The binder covers a patch on ribulose-5-phosphate 4-epimerase from Gammaproteobacteria, made up of a long, exposed loop and parts of the neighboring strands and helices. This surface mixes acidic and basic side chains with hydrophobic ones and with backbone groups available for hydrogen bonding.

The target sequence is: MTEQQLREEMVQIGASLFSRGYATGSAGNLSLLLPDGNLLATPTGACLGELQAQRLSVVTLQGEWISGDKPSKEVTFHRAVYLHNPACKAIVTCTATI

The starting binder is an antibody Fv: VH: QVQLQESGPGLVKPSETLSLTCTVSGGSISADIYFWGWIRQPPGKGLEWIGSILFGGTTTYNPSLKSRVTISVDTSKNQFSLKMNSMTAADTAVYYCARRQGDEDEDGDIWVPTAFAYWGQGTLVTVSS VL: QSALTQPPSVSGAPGQRVAISCTGSSAYNGYNINVHWYQQLPRTAPKLLIYGNDDRPSGVPDRFSGSQSGTSASLVITGLQPEDEADYFCQSYDYRLGNRVFGTGTKVTVL

A model of the two together, with the target as the first chain:
């Protein structure tokens, strides 16, 4: 998949989670591993229902923010998961709902 | 306040190895999220990033220098070091140690951009016979 | 390898606006890549002025601003003051080589 396709997929997944009530307001975050080994992540304070593909955050696995809006605080945890789990390609963090 | 100070020889002979040390005060080099780096500036010229090290020994280097550069950390002395082999006249420069920007946002998150916020005073290294 | 090109010098009178361009960085697969700016006074270490395109560290006056579009970035100084006379460098990340690349530098002269 191209990076543009992956960004559009993250926008679609975020919107789906938001519409289904798995994330509300600015709660929840997503990341996925790009083909170049960097992370695509939702920005800090972003509403998952209102993600913009061109504003998504890019962070190196070394933790360097290189593109887009400032990343979610959970990206530090996501990086640790990707580094220790080579098969992991995406992470979703949601708030529990009743 | 974090403060950084470079130390080492001001003169190196061609083909010899440069060894520089950066002493960190007002903060701990063991912080997980901060990268510590070396940047140089030839007299009257621009800046060149040499490399960076995260406290646990993870390193990244300028690809053009990688074959002759080693950066290491000594947590017991709160220091990190630069070793550069095979010095030439082209390596004459002011050498800076620096810490990358680590910003805490409204929720207490810290993330590390590729910018350097804290710099040492710099030390001139001249490569001459 | 990849150079960030800046004008060698710009000048302005006190109170005027000057702008410094930074061009030649690779975009991240067609997206903006972050640009940082440093001020360097004579015989001193660089000081971080702008990071992440438009963020100012604490203590940097709001007359300094940054912006970025495509592979070009700009630092703007409004209300130019004599103490702004310095060298200014941009910096970006070359994701293909894993390199942190500085611009060629711009000397700002206050007339």
């Amino acid at each position: 998949m191209t990076e543009q396709q992956l960004r559009e997929e993250m926008v679609q997944i975020g919107a789906s989670l938001f519409s289904r009530g798995y994330a509300t307001g600015s709660a929840g975050n997503l990341s996925l591993l790009l083909p170049d080994g960097n992370l695509l992540a939702t920005p800090t304070g972003a509403c998952l229902g209102e993600l913009q593909a061109q504003r998504l955050s890019v962070v190196t696995l070394q933790g360097e923010w290189i593109s887009g809006d400032k990343p979610s605080k959970e990206v530090t945890f996501h990086r640790a998961v990707y580094l220790h789990n080579p098969a992991c390609k995406a992470i979703v963090t949601c708030t529990a709902t009743i | 306040q974090v403060q950084l100070q470079e130390s080492g020889p001001g003169l190196v002979k061609p083909s010899e190895t440069l060894s520089l040390t950066c002493t960190v005060s007002g903060g701990s080099i063991s912080a997980d999220i901060y990268f510590w780096g070396w940047i140089r500036q030839p007299p009257g010229k621009g800046l060149e990033w040499i490399g960076s090290i995260l406290f646990g020994g993870t390193t990244t280097y300028n690809p053009s220098l990688k074959s002759r550069v080693t950066i290491s950390v000594d947590t017991s002395k709160n220091q990190f070091s630069l070793k550069m082999n095979s010095m030439t006249a082209a390596d004459t420069a002011v050498y800076y140690c620096a810490r990358r920007q680590g910003d805490e946002d409204e929720d207490g998150d810290i993330w590390v951009p590729t910018a350097f916020a804290y710099w040492g005073q710099g030390t001139l290294v001249t490569v001459s016979s | 390898q990849s150079a960030l090109t800046q004008p060698p010098s710009v000048s302005g009178a006190p109170g005027q606006r000057v702008a410094i361009s930074c061009t030649g960085s690779s975009a991240y697969n067609g997206y903006n890549i972050n640009v940082h700016w440093y001020q360097q006074l004579p015989r001193t270490a660089p000081k971080l002025l702008i990071y992440g395109n438009d963020d100012r560290p604490s203590g940097v006056p709001d007359r300094f601003s940054g912006s970025q579009s495509g592979t070009s970035a700009s630092l703007v100084i409004t209300g130019l003051q004599p103490e702004d006379e310095a060298d200014y460098f941009c910096q970006s990340y070359d994701y293909r080589l894993g390199n942190r690349v500085f611009g060629t530098g711009t000397k700002v002269t206050v007339l």

None of these binders has been made or assayed, so every structure and binding outcome is a prediction. Numbering runs sequentially along each chain and follows no antibody scheme. Binder residues are marked VH or VL, and unmarked residues belong to the target. Each design is built on and compared with the reference, meaning the best design so far.

Design 1 makes the changes VH V112L and VH P113F in CDR-H3. The valine forms a backbone hydrogen bond with W65, and the proline only grazes that residue. Our calculations indicate that the pair favors complex formation, and it becomes the reference. The leucine keeps the bond and reaches G63 and E64, while the phenylalanine lies against W65. VH R100 gains a hydrogen bond to the Q62 backbone, though VL D55 loses its salt bridge to K70. The larger hydrophobic side chains probably cover the target loop better, but we cannot divide the credit between them.

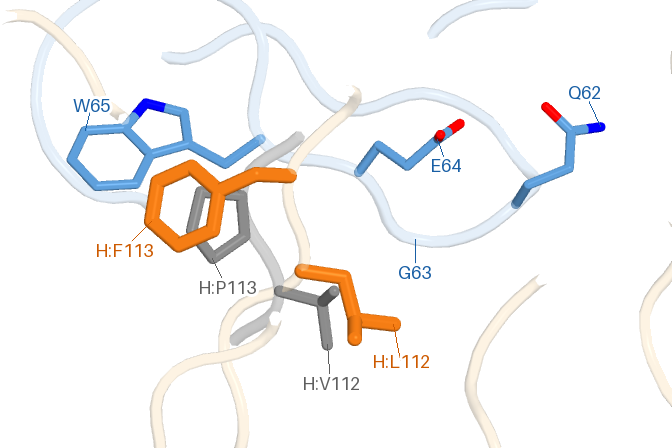
VH V112L and VH P113F near Q62, G63, E64 and W65, with old side chains in gray, new ones in orange and target residues in blue. Here and below, any dashes link polar atoms that lie close in one sampled model; some don't hold up in repeat predictions, and the text doesn't count them.

Design 2 changes one residue in CDR-H1, VH F35Y, where the phenylalanine rests against Q62. The predicted outcome for binding is a decline. The tyrosine touches the same residue, so the contacts do not explain the loss. Its hydroxyl may be awkward to accommodate here.

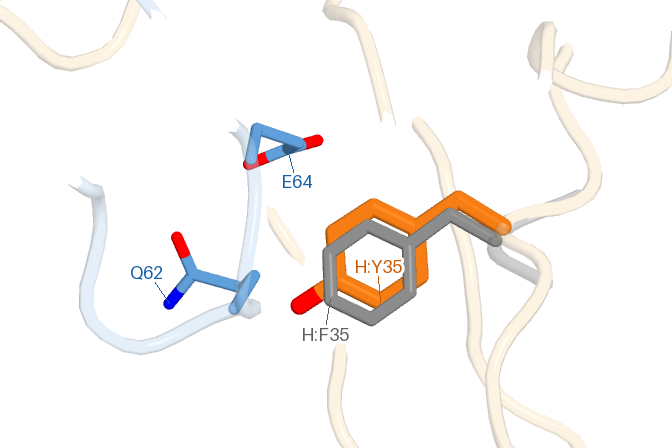
VH F35Y beside Q62 and E64.

Design 3 combines VH F113L with VL Y95D in CDR-L3. The old rings contact W65 and I66, respectively. Swap these in and the modelled binder ends up weaker. The leucine still meets W65, but the aspartate gives up I66 and sits near D36, and VL Y93 loses contact with T60. Repulsion between the two carboxylates is a plausible contributor.

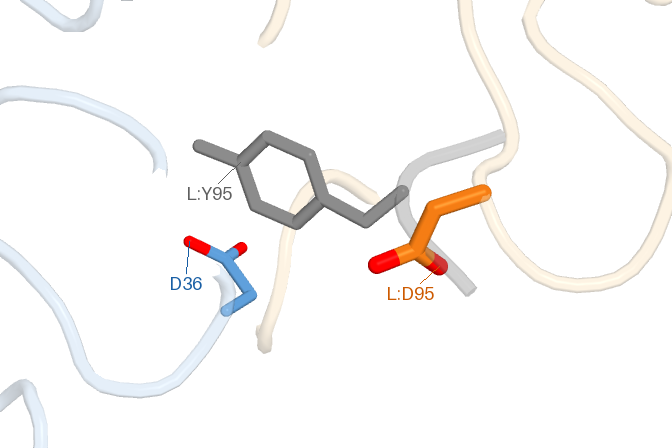
VL Y95D near D36, with the old binder laid onto the new pose.

Design 4 brings together VH D105G and the CDR-L1 changes VL G30F, VL Y31E and VL N34E. The aspartate forms a salt bridge with K73, the glycine has no lasting contact, the tyrosine leans on R7, and the asparagine hydrogen-bonds to the backbone of W65 and I66. If these are introduced, the computed verdict is severe impairment. The binder cannot be placed reliably, so there are no new contacts to read. Disturbing several attachment points at once may be too much.

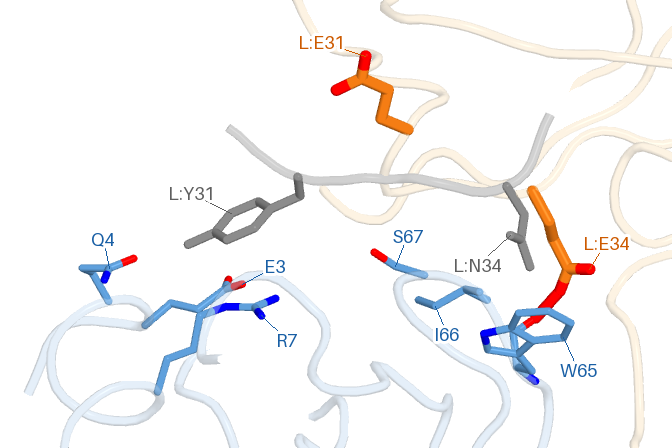
VL N34E and VL Y31E with E3, Q4, R7, W65, I66 and S67.

Design 5 pairs VH D109R with VH F113H. The aspartate lightly brushes K73, and the phenylalanine lies against W65. For this pair, predicted binding is about steady, and the reference stays. The arginine hydrogen-bonds to the K73 backbone and forms a salt bridge with E74, while the histidine keeps the W65 contact. However, VH R100 loses its bond to Q62 and its close fit against E64, so gains and losses may cancel.

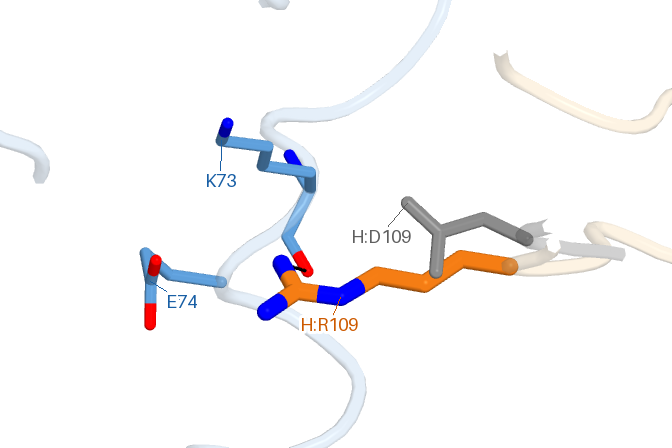
VH D109R beside K73 and E74.

Design 6 evaluates VH D107T and VH L112N. The aspartate makes a salt bridge with K73, and the leucine covers G63 and E64 while its backbone bonds to W65. The result is expected to bind more loosely than the reference. The threonine hardly reaches K73, and the asparagine's backbone bonds to G63 instead of W65. VH W111 leaves K70 and K73 for V59, G63 and V75. Losing a charge pair and a hydrophobic side chain seems to reseat CDR-H3 less favorably.

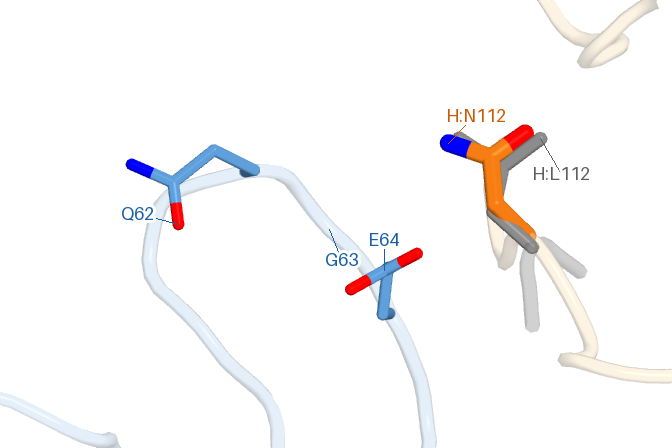
VH L112N beside Q62, G63 and E64.

Design 7 carries VH L112F, VH T114N, VL Y31N and VL N32G. The leucine contacts G63 and E64, the threonine E64, and the tyrosine R7, while the asparagine hydrogen-bonds to S67 and G68. Our calculations indicate that this set disfavors complex formation. Backbone bonds to W65 and G68 survive, but the S67 bond goes and none of the new side chains fits closely against the target. This general thinning of contact probably explains the decline.

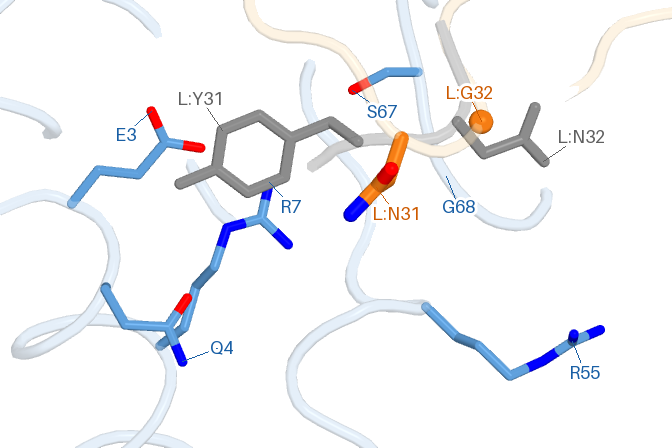
VL Y31N and VL N32G with E3, Q4, R7, R55, S67 and G68.

Design 8 makes the changes VH T114N and VL I33K. The threonine sits against E64, and the isoleucine skims I66 and S67. The predicted outcome is a steep decline, with no trustworthy placement of the binder. A lysine beside hydrophobic I66 could be costly, but the asparagine appears in the weaker design 7 too, so either change may be responsible.

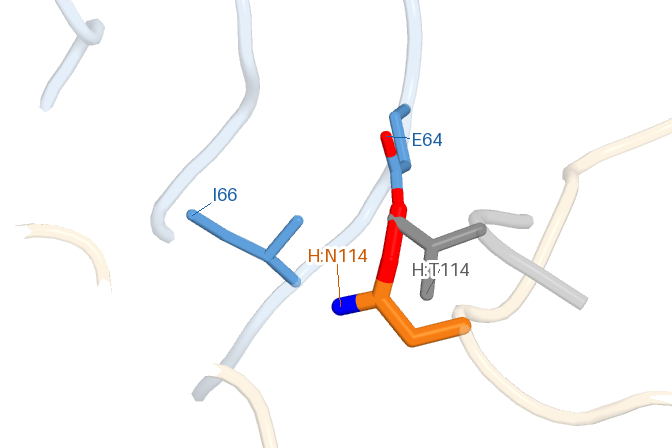
VH T114N near E64 and I66.

Design 9 isolates VH R100Q. This CDR-H3 arginine lies along E64, forms a salt bridge with it, and hydrogen-bonds to the Q62 backbone. Swap in glutamine and the modelled binder binds much like the reference, which is retained. The glutamine hydrogen-bonds to E64. A neutral polar partner apparently suffices here, perhaps because VL R100 also supplies a positive charge near E64.

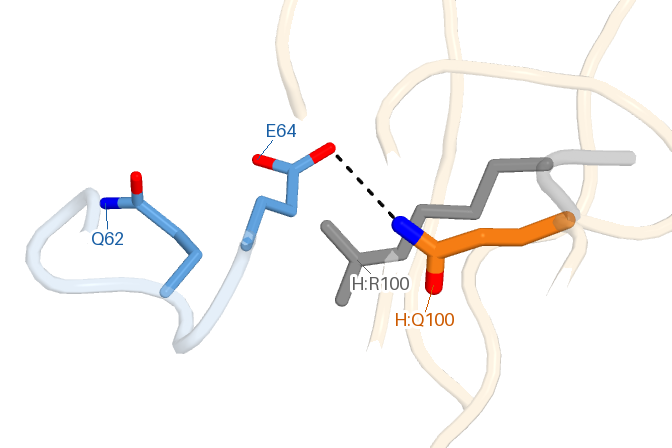
VH R100Q beside Q62 and E64.

Design 10 joins VH T58S and VH T59P in CDR-H2 with VL N34L and VL Y95S. The first threonine grazes Q62 and the second has no stable contact. The asparagine bonds to the backbone of W65 and I66, and the tyrosine touches I66. With these introduced, the computed verdict is improvement, and all four pass into the new reference.

VH S58 gains a backbone hydrogen bond to Q62, while VH R100 loses its own bond to that residue. VH P59 stays clear of the target, and VL S95 only brushes D36. VL L34 keeps the backbone bond to I66 and nestles against both W65 and I66. Leucine suits those hydrophobic neighbors, although its share of the gain is not isolated.

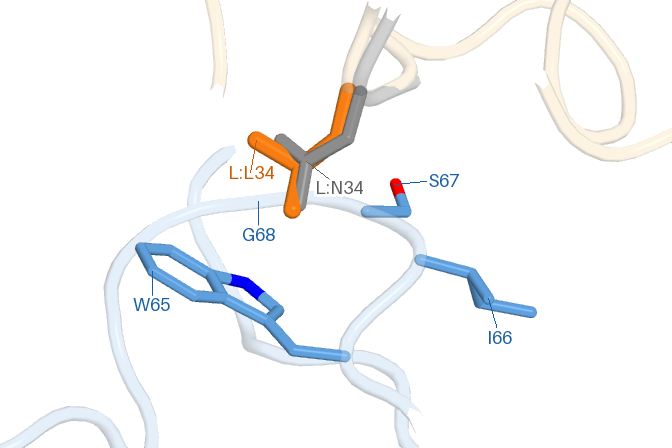
VL N34L with W65, I66, S67 and G68.

Design 11 introduces VH W111L, VH F113K, VL Y31Q and VL L34R. In the current reference, the tryptophan spans K70 through K73 and V75, and the phenylalanine's backbone bonds to G63 and W65. The tyrosine contacts E3, Q4, R7 and Q54, and the leucine meets W65 and I66. For this set, predicted binding is far lower. VH L111 touches only T76, and VH K113 and VL Q31 lose their hold, though VL R34 keeps its predecessor's contacts. The salt bridge from VH R100 to E64 also disappears. Stripping away so much aromatic surface is a likely cause.

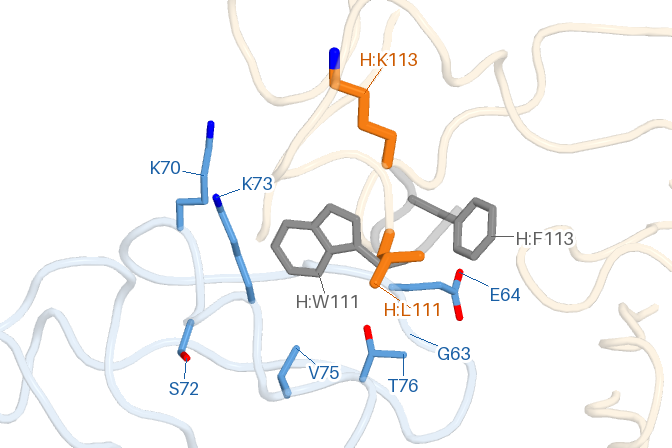
VH W111L and VH F113K with G63, E64, K70, S72, K73, V75 and T76.

Design 12 evaluates VH F35Y, VH R100S, VL Y31I and VL L34Y. The old residues engage, in order, Q62, E64, the patch around E3 and R7, and W65 with I66. The resulting binder is expected to be much looser than the reference. Both new tyrosines add hydrogen bonds, VH Y35 to Q62 and VL Y34 to W65 and G68. But VH S100 no longer reaches E64, and VL I31 retains only E3. These losses, together with a VH F35Y change that is unfavorable alone, seem to outweigh the added bonds.

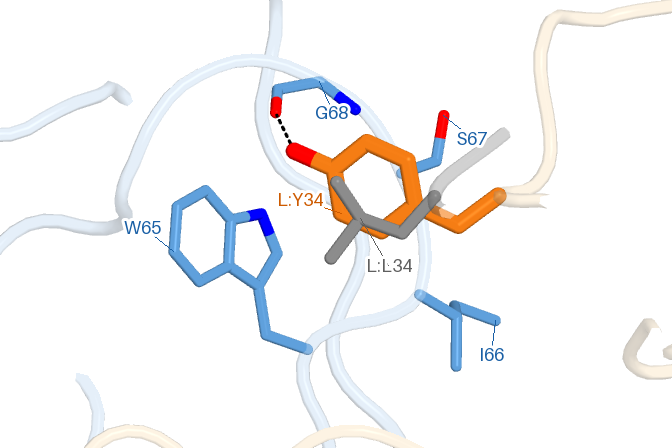
VL L34Y with W65, I66, S67 and G68.

Design 13 combines VL I33Y and VL Y93T. The isoleucine lightly touches I66 and S67, while the CDR-L3 tyrosine hydrogen-bonds to N38 and rests on I66. Our calculations indicate that the pair disfavors complex formation. The new tyrosine settles against I66 and S67, but the threonine loses the N38 bond. VL Y28, though unchanged, lets go of the target's L34, D36 and V58. The cost may therefore lie partly in displacing a well-placed neighbor.

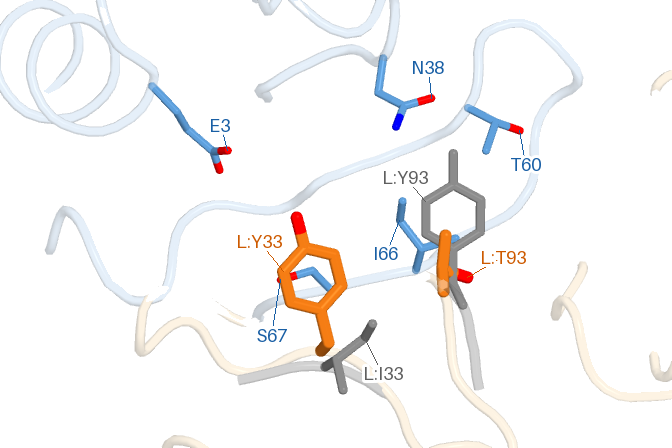
VL Y93T and VL I33Y with E3, N38, T60, I66 and S67.

Design 14 makes the single change VL L34F, replacing a leucine that contacts W65 and I66 and bonds to the I66 backbone. The predicted outcome is essentially no change, so the leucine is kept. The ring covers both residues and extends to S67, but the backbone bond is lost, as are the bonds from VL N32 to S67 and VL Y93 to N38. Extra contact here and elsewhere appears to offset those losses.

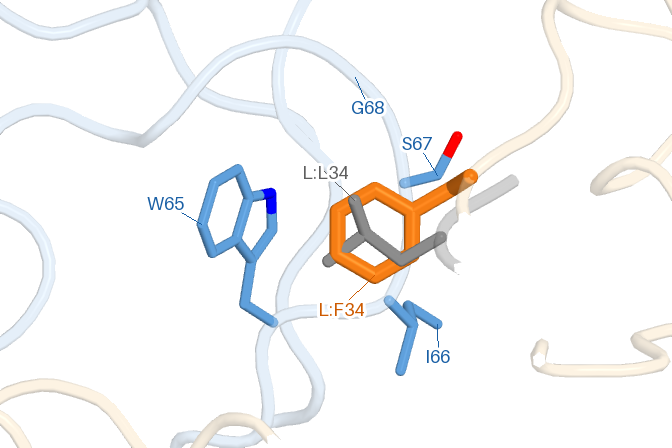
VL L34F with W65, I66, S67 and G68.

Design 15 pairs VH L54I in CDR-H2 with VH W111F. The leucine touches Q62, and the tryptophan stretches from K70 to V75. Swap these in and the modelled binder ends up about level with the reference, which stands. The isoleucine loses Q62, while the phenylalanine holds K70, P71 and K73. A smaller ring seems adequate, probably because it still offers a flat face to the proline and the lysines' hydrocarbon stems.

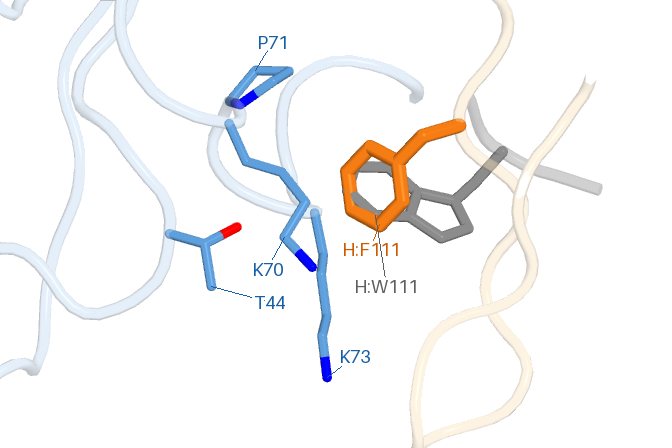
VH W111F with T44, K70, P71 and K73, the old binder laid onto the new pose.

Design 16 makes the change VH F35I, again replacing the ring that rests against Q62. If it is introduced, the computed verdict is improvement, and this design becomes the reference. The isoleucine contacts both Q62 and E64, VH T60 gains a hydrogen bond to Q62, and VH L112 reaches V59. Since tyrosine does worse than phenylalanine here and isoleucine better, a compact nonpolar side chain may let the surrounding residues seat more closely.

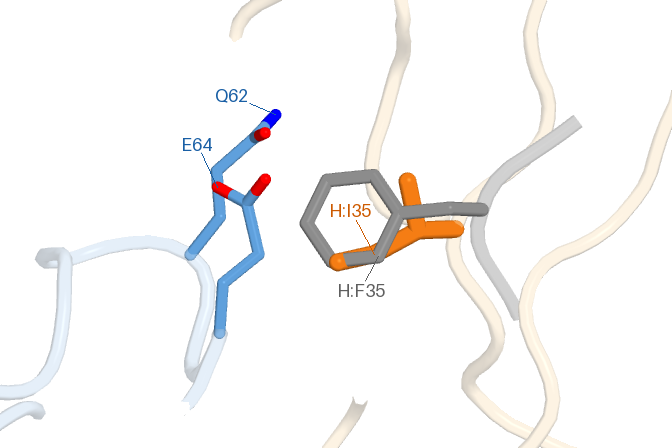
VH F35I beside Q62 and E64.

Design 17 carries VL S95G, at a serine that only grazes D36. For this change, predicted binding is about steady, and the serine stays. Glycine makes the same faint contact, suggesting that the hydroxyl contributes little.

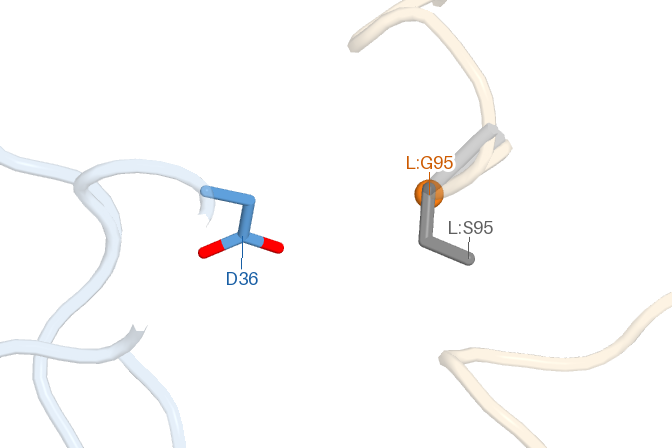
VL S95G near D36.

Design 18 evaluates VH T114V, VL I33L, VL S95E and VL R100S. The threonine skims W65, the isoleucine I66 and S67, and the serine D36, while the arginine forms a salt bridge with E64. The result is expected to bind far more loosely than the reference. The valine gains a firmer contact with W65, but none of the new VL residues engages the target. VH I35, VH S58 and VH T60 all lose Q62. Removing a partner of E64 and adding an acid to this acidic region may dislodge that side of the interface.

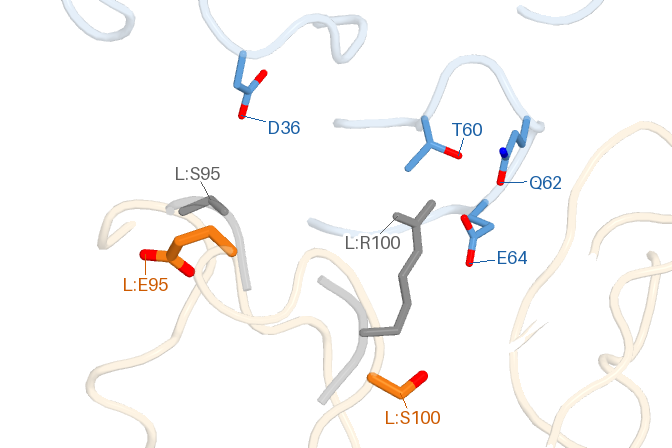
VL R100S and VL S95E with D36, T60, Q62 and E64.

The best design overall is design 16, which is predicted to bind far better than the start. It carries VH F35I, VH T58S, VH T59P, VH V112L, VH P113F, VL N34L and VL Y95S.

Its sequence is: VH: QVQLQESGPGLVKPSETLSLTCTVSGGSISADIYIWGWIRQPPGKGLEWIGSILFGGSPTYNPSLKSRVTISVDTSKNQFSLKMNSMTAADTAVYYCARRQGDEDEDGDIWLFTAFAYWGQGTLVTVSS VL: QSALTQPPSVSGAPGQRVAISCTGSSAYNGYNILVHWYQQLPRTAPKLLIYGNDDRPSGVPDRFSGSQSGTSASLVITGLQPEDEADYFCQSYDSRLGNRVFGTGTKVTVL

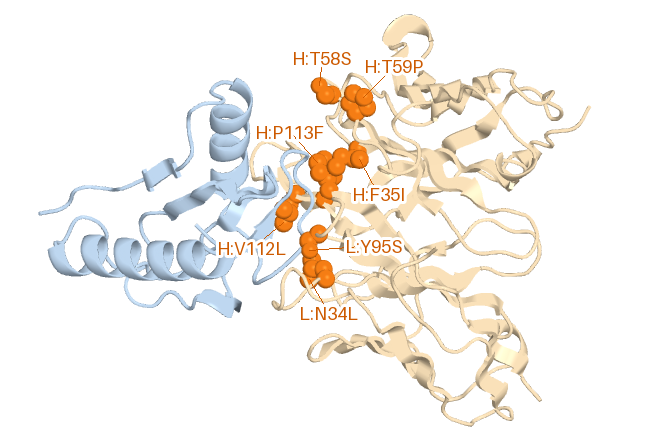
The final complex, with the target in pale blue, the binder in pale orange and side chains that differ from the start as orange spheres.

The predictions favor a binder that grips the target loop from Q62 to K73 through backbone hydrogen bonds and hydrophobic contact. VH F113 bonds to the backbone of G63 and W65, and VL L34 to that of I66. Around these bonds, the favored side chains are leucine at VH 112, a ring at VH 113, leucine or phenylalanine at VL 34, and an aromatic at VH 111 to cover K70, P71 and K73. Beside Q62, isoleucine is preferred at VH 35, with VH S58 and VH T60 supplying hydrogen bonds.

E64 is best served by polar partners that reach it: arginine or glutamine at VH 100, and arginine at VL 100. The tyrosines at VL 28, 31 and 93 extend the interface to the first helix and the region around D36 and N38, and are worth keeping.

The predictions argue against tyrosine at VH 35. On weaker evidence, drawn from combined changes, they also discourage an acid at VL 95 near D36, charged residues at VL 33 or 34, asparagine at VH 112 or 114, serine in place of either R100, and the loss of several aromatic contacts at once.